A methionine in a surface loop lay at the center of the site, with several binder side chains gathered around it. It belonged to the target, methylated-DNA--protein-cysteine methyltransferase from Torulaspora, a DNA repair protein, and the binder was a nanobody. All structures and binding effects described here were predicted by computation, and none was measured.

Target sequence: MAEQLRYFVVKGKLTNAFLVVQNKTSRVVYLSLGRDEELQYRQARVDFDKLSAKTKVEYELNEREQDNKDLEAVAENVRKLMDDSAPIMVDYEYIFGTEFQKRVWSELEKVPSGQTVTYTTIAKNLGSPNATRAVGNAIGQNKLALIVPCHRCLPASGSTGGFRWGPVLKRKLVRQERFLKIR

Starting nanobody: EVQLLESGGGLVQAGDSLRLSCAASGRTDDIIMMGWFRQAPGKEREFVAAINWSGGRTYYADSVKGRFTISRDNAKNTVYLQMNSLKPEDTAIYYCAAVPAFYAGGVRSEVVYQYWGQGTQVTVSS

The predicted pose of the binder on its target:
């Protein structure tokens, strides 16, 4: 019938994370960054409505219940990932994305904390060196911030480039990761 | 460098149990996650199970949940996969794999696992 999802916010130093998880598995299916919870919820609703139209699945988004130990563990892992660039893994599942988009996102997962890659290199690694614009569009469609590290992809010029959640935050995340790797 | 050595594979009957082991050696202080993937003939390699090295939290593919149990012995730098109620469709080469520090991402994403064992064959006859 309807897919039951839970949402909640994880507060952090640089920003907050808005998460949507599957109720049954606690797998993360959506992660956005920002400090305006109402705006993040409305954007998530838009994204899930578009997904519902494509898949014909209804998605119910309800706030998490208090004292859910599985979701508390997810929240703490995301906080460590976000604030400390901790070497910690998060259980997630892609429910958004075309096959091409998922290939692009998989290439991003290969980029460890403290390193960056260019859009051109991603396109080359996919065997499509002329697809830099399509790669950039796919990266901008990422619905799993931090887990799929789209902030680590920069233009060849070395400028900040675009980021779904703003270029200032992108710069801060990259700088934080470079600083922590040195230590 | 980390070296991973699997053992425990073999031929068993449907309904039987089998326990795989994966011993890690070398720079094991670099490991944050260890897990198992499998590849059946003519199929892509797929995630089976994983365990956080420090915290012990476990993760399973839906197809094996309730039948397989992953565990660890940090003193021996070894991870175990207890496989119960085996089915012919569990027949595959089972690979041990490990995630080094500085990777962030998904537990089930093969691309973050940088260290791999040679694989051990598990065959389940009907």
């Amino acid at each position: 019938m309807a897919e039951q999802l839970r949402y909640f916010v994880v507060k952090g130093k640089l920003t907050n994370a808005f998460l949507v998880v599957q109720n049954k598995t606690s797998r993360v299916v959506y992660l956005s960054l920002g400090r305006d919870e109402e705006l993040q919820y409305r954007q998530a609703r838009v994204d899930f409505d578009k997904l519902s139209a494509k898949t014909k699945v209804e998605y119910e988004l309800n706030e998490r219940e208090q004292d859910n130990k599985d979701l508390e563990a997810v929240a703490e892992n995301v906080r460590k990932l976000m604030d400390d660039s901790a070497p910690i893994m998060v259980d997630y599942e892609y429910i958004f994305g075309t096959e091409f988009q998922k290939r692009v996102w998989s290439e991003l997962e290969k980029v460890p904390s403290g390193q960056t890659v260019t859009y051109t290199t991603i396109a080359k690694n996919l065997g499509s060196p002329n697809a830099t614009r399509a790669v950039g569009n796919a990266i901008g469609q990422n619905k799993l911030a931090l887990i799929v590290p789209c902030h680590r992809c920069l233009p060849a010029s070395g400028s900040t480039g675009g980021f779904r959640w703003g270029p200032v935050l992108k710069r801060k995340l990259v700088r934080q990761e470079r600083f922590l790797k040195i230590r | 460098e980390v070296q991973l050595l699997e053992s425990g594979g073999g031929l068993v009957q449907a309904g039987d149990s089998l326990r795989l082991s994966c011993a890690a050696s070398g720079r094991t202080d670099d490991i944050i996650m260890m897990g198992w993937f499998r590849q059946a003939p003519g199929k892509e390699r797929e995630f089976v199970a994983a365990i956080n090295w420090s915290g012990g939290r476990t993760y399973y593919a839906d197809s094996v949940k309730g039948r397989f149990t992953i565990s660890r012995d940090n003193a021996k730098n070894t991870v175990y996969l207890q496989m119960n109620s085996l089915k012919p469709e569990d027949t595959a080469i089972y690979y041990c794999a490990a995630v080094p520090a500085f990777y962030a991402g998904g537990v089930r994403s093969e691309v973050v696992y940088q260290y791999w064992g040679q694989g051990t064959q598990v065959t389940v006859s009907s």

Residues were numbered sequentially along each chain, without an antibody numbering scheme. In the starting model, the first working design, binder Ile32 and Met33 in CDR1 and Val99, Val107 and Val112 in CDR3 surrounded target Met89. CDR3 also made backbone hydrogen bonds to target Val90 and Ser113. Salt bridges joined binder Arg108 to target Asp91, and framework Asp62 to target Arg27.

The first mutant, Y103T+G105T+V111L, altered CDR3. Binder Tyr103 had rested on target Lys110 and Pro112, Gly105 had bonded to the backbone of target Val90, and Val111 had touched target Glu109 and Lys110. Predicted affinity decreased sharply, and no reliable binding mode emerged. A branched threonine may have fitted poorly where glycine brought the backbones together, but the three effects could not be separated.

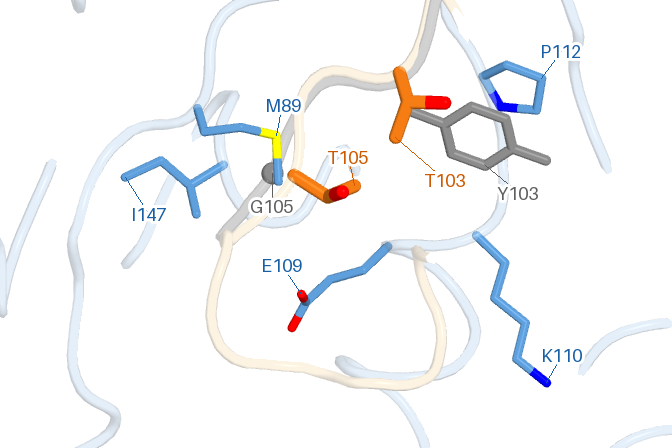
G105T and Y103T near target Met89, Glu109, Lys110, Pro112 and Ile147, with old side chains gray, new ones orange and target residues blue. The close-ups each come from a single predicted structure, whose polar contacts are dashed; some don't hold up in repeat predictions, and the text doesn't count them.

Y103K alone replaced the ring lying against target Lys110 and Pro112 with a flexible, charged chain. Predicted affinity increased, and this became the working design. The lysine only grazed target Pro87, Ile88 and Lys110. However, binder Ala104 now met target Pro87 and Gly105 gained a backbone hydrogen bond to target Ile88, while Phe102 lost its bond to target Ser113. Removing the ring may have let the loop settle differently.

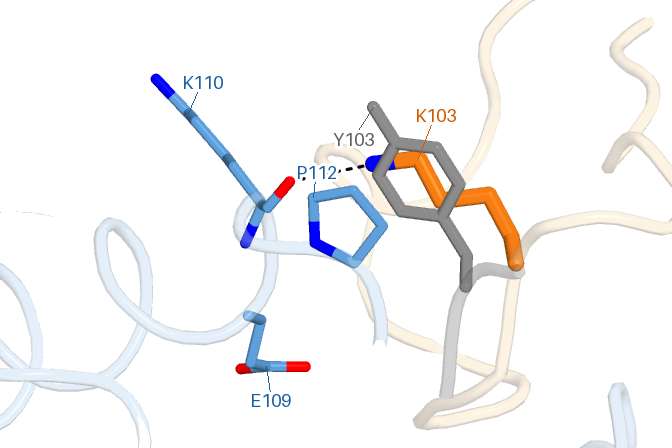
Y103K beside target Glu109, Lys110 and Pro112.

In G105V+G106W+V111S, two CDR3 glycines acquired side chains and a valine became polar. Binder Gly105 had bonded to target Ile88 and Val90, Gly106 had brushed target Met89, Val90, Tyr92 and Glu109, and Val111 had leaned on target Lys110. A large decrease in predicted affinity followed. The nanobody could not be placed with confidence, perhaps because this stretch of loop had little room for added bulk.

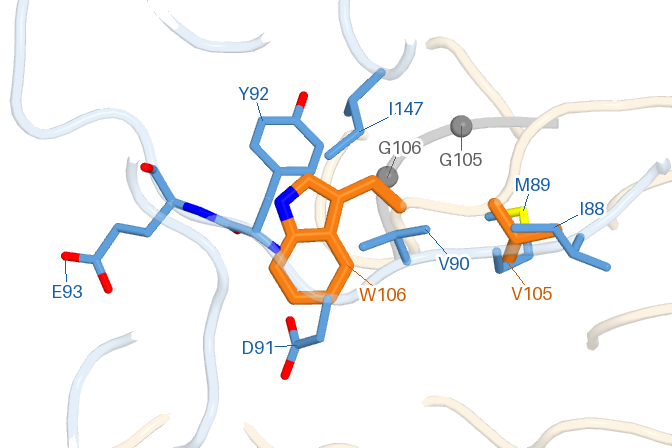
G106W and G105V, overlaid on the earlier design's pose, with target Ile88 through Glu93 and Ile147.

F102L+A104T+V107P also lay in CDR3. Binder Phe102 had no lasting contact, Ala104 touched target Pro87, and Val107 lay against target Met89, Val90 and Asp91, with a backbone hydrogen bond to Val90. Predicted affinity increased greatly, and all three mutations were carried forward.

Binder Leu102 recovered the backbone bond to target Ser113, and Lys103 settled against target Pro112. Thr104 reached target Leu81 and hydrogen-bonded to target Arg152, a mixed surface suited to its methyl and hydroxyl groups. Pro107, lacking an amide hydrogen, kept only the contact with target Asp91 but may have stiffened the loop. Together these changes apparently outweighed the losses, which included the packing of binder Ile32 and Val99 on target Met89 and the bond from Gly105 to target Ile88.

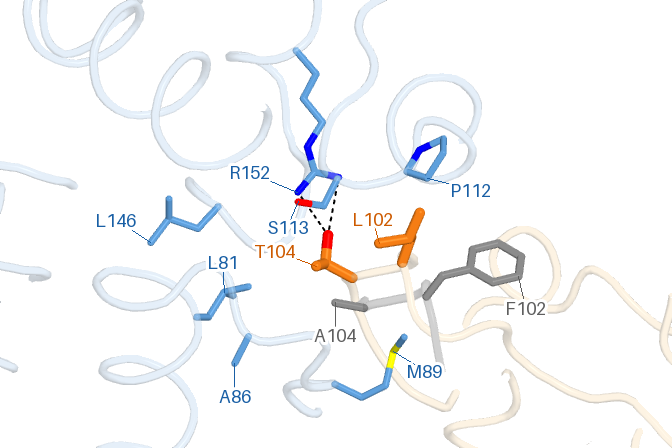
A104T and F102L among target Leu81, Ala86, Met89, Pro112, Ser113, Leu146 and Arg152.

V112T exchanged a methyl for a hydroxyl on a CDR3 valine that rested against target Met89. Predicted affinity decreased steeply, so valine stayed. The threonine still touched the methionine, and binder Lys103 even gained contact with target Lys110. The likely cost was pulling a hydroxyl out of water and setting it against a nonpolar side chain: matching the shape was not enough.

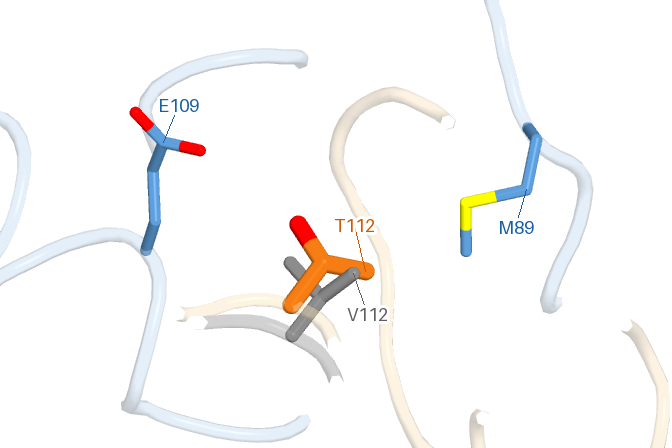
V112T next to target Met89 and Glu109.

V99Y+L102V+P107V changed a CDR3 valine that skimmed target Met89, the leucine bonded to target Ser113, and the proline on target Asp91. The result was a large decrease in predicted affinity, with no dependable model of the complex. Valine had been accommodated at binder position 107 earlier, so crowding by tyrosine or branching at position 102 may have contributed.

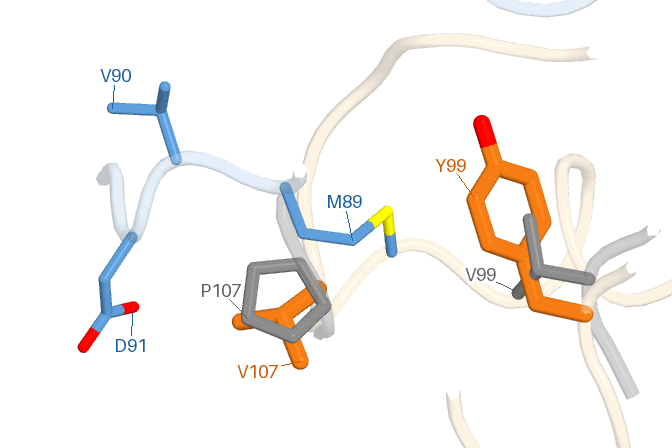
P107V and V99Y with target Met89, Val90 and Asp91.

M33R+K103A put a charge on the CDR1 residue touching target Met89 and shortened the CDR3 lysine touching target Pro112. Predicted affinity decreased heavily, and the binding orientation became uncertain. Arginine plausibly suited the nonpolar cluster poorly, although trimming the lysine could also have mattered.

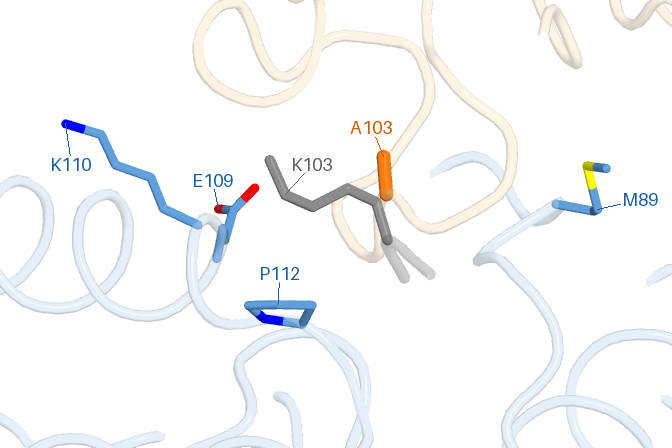
K103A with target Met89, Glu109, Lys110 and Pro112.

L102K+G105S changed two CDR3 residues whose backbones bonded to target Ser113 and Val90, respectively. This pair decreased predicted affinity by a wide margin. Yet both bonds survived, Lys102 added packing against target Pro112, and Ser105 hydrogen-bonded to target Tyr92 and Glu109 while pressing on the latter. The contacts did not explain the loss, a reminder that extra hydrogen bonds need not improve a design.

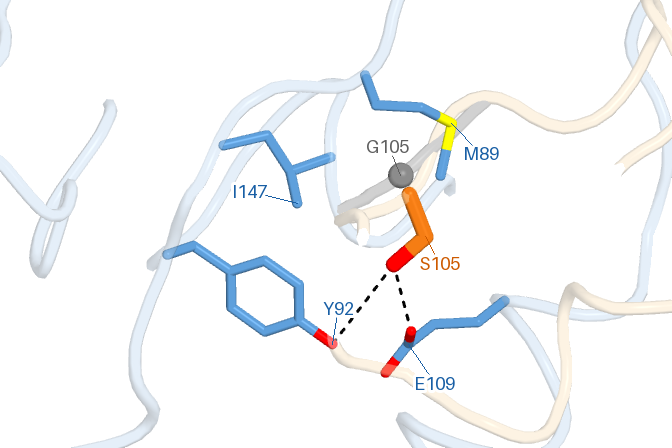
G105S amid target Met89, Tyr92, Glu109 and Ile147.

S54D introduced a negative charge at a CDR2 serine with no persistent target contact. Predicted affinity was essentially unchanged, and the mutation was not kept. The aspartate found no partner either and probably faced solvent, though binder Lys103 picked up contact with target Lys110.

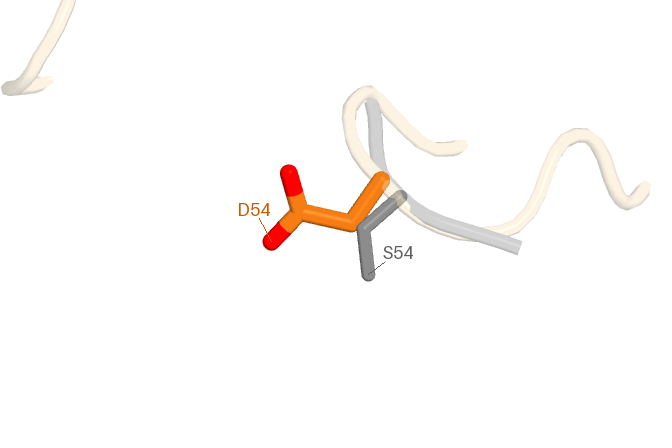
S54D, with no target residue near enough to be drawn.

T104Y+V111E replaced the CDR3 threonine engaging target Leu81 and Arg152, and the valine lying on target Glu109 and Lys110. There was a pronounced decrease in predicted affinity, and no convincing complex formed in the model. Tyrosine may have been too large for the threonine's niche, and the new glutamate may have been repelled by target Glu109.

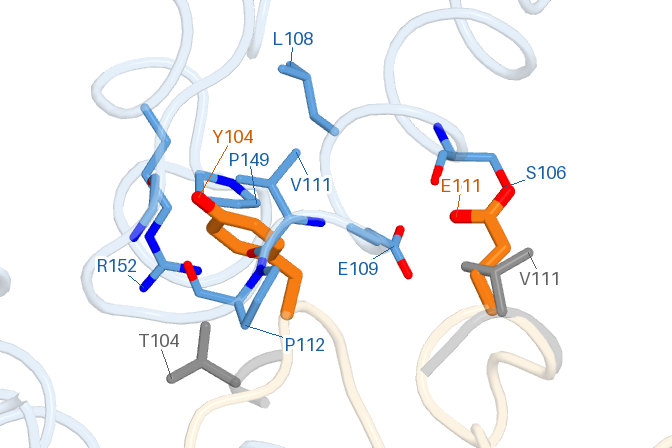
T104Y and V111E, overlaid on the earlier design's pose, near target Ser106, Glu109, Pro112, Pro149 and Arg152.

G55N+R57S altered CDR2, where Gly55 had no stable contact and Arg57 only brushed target Ala73. Predicted affinity increased, and both mutations entered the working design. Neither new residue held onto the target, while binder Lys103 gained packing against target Lys110. That same contact had appeared with S54D to no benefit, so the contacts left this gain unexplained.

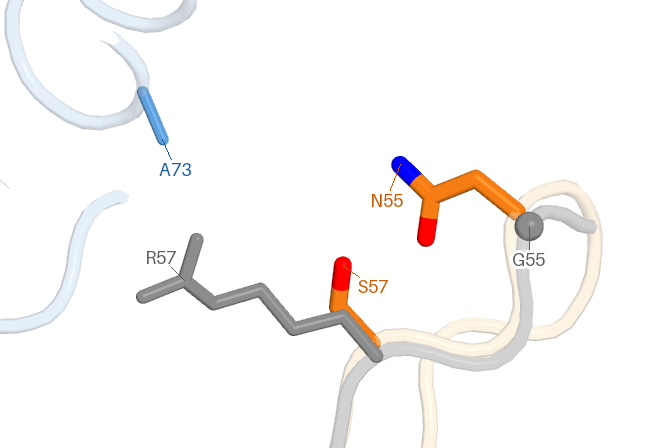
R57S and G55N with target Ala73.

R108T removed the CDR3 arginine that formed a salt bridge with target Asp91 and lay against target Arg27 despite their like charges. Predicted affinity decreased greatly, leaving no trustworthy pose. Short, neutral threonine could not supply the salt bridge, and any relief from repulsion was apparently too small to compensate.

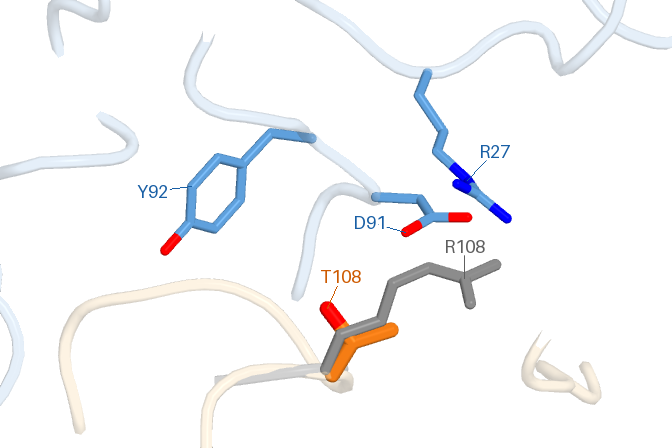
R108T, overlaid on the earlier design's pose, beside target Arg27, Asp91 and Tyr92.

Y59K+V111I exchanged the CDR2 tyrosine resting on target Asp91 and enlarged the CDR3 valine on target Glu109 and Lys110. The pair brought a steep decrease in predicted affinity, and the nanobody's placement was unresolved. Offering a positive charge to the aspartate had not been enough. Loss of the ring, crowding by isoleucine, or both may have been responsible.

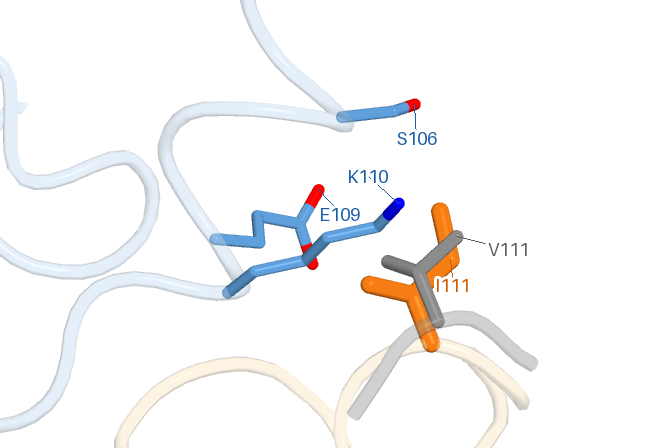
V111I near target Ser106, Glu109 and Lys110.

R108K kept the positive charge of the binder residue that contacted target Asp91 and Arg27 but changed its end group. Predicted affinity decreased sharply, and the model offered no secure binding mode. Taken with R108T, this suggested that charge alone was insufficient. Arginine's reach and flat guanidinium group, able to pair with a carboxylate and stack on another arginine, probably mattered.

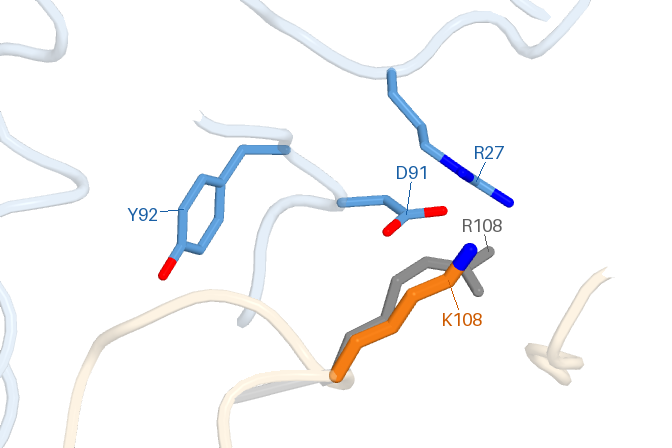
R108K, overlaid on the earlier design's pose, with target Arg27, Asp91 and Tyr92.

K103I placed a nonpolar side chain where the CDR3 lysine lay across target Lys110 and Pro112. Predicted affinity stayed about level, and lysine was retained. Isoleucine touched the same residues, implying that the lysine contributed through its hydrocarbon stem more than its charge.

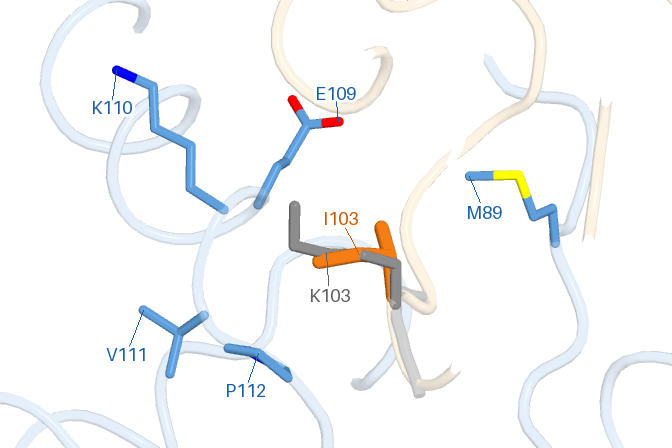
K103I with target Met89 and target Glu109 through Pro112.

The best design overall was therefore G55N+R57S+F102L+Y103K+A104T+V107P, with a confidently modelled interface and a large increase in predicted affinity over the start.

Final nanobody: EVQLLESGGGLVQAGDSLRLSCAASGRTDDIIMMGWFRQAPGKEREFVAAINWSNGSTYYADSVKGRFTISRDNAKNTVYLQMNSLKPEDTAIYYCAAVPALKTGGPRSEVVYQYWGQGTQVTVSS

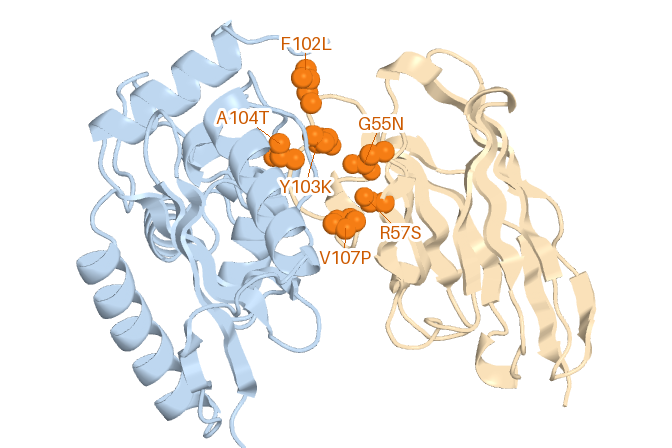
The whole final complex, with the target pale blue, the binder pale orange and side chains that differ from the start as orange spheres.

Against this target, the predictions favored an interface carried mostly by CDR3. Target Met89 was best served by nonpolar neighbors, namely binder Met33, Val99 and Val112. Target Asp91 and Arg27 called for arginine at binder position 108, accompanied by Tyr59 and Asp62. Binder Leu102 and Gly105 supplied backbone hydrogen bonds, while Ser109 and Val111 met the target helix at Glu109. Leu102, the small polar Thr104 and the rigid Pro107 were favored as a set, as were Asn55 and Ser57 in CDR2, and binder position 103 accepted lysine or isoleucine.

The clearest things to avoid in the binder, by these predictions, were a hydroxyl at position 112 and replacement of Arg108, even by lysine. Every mutant that altered Gly105 or Val111 also fared far worse, though always alongside other mutations, so the cautious choice was to keep glycine and valine there.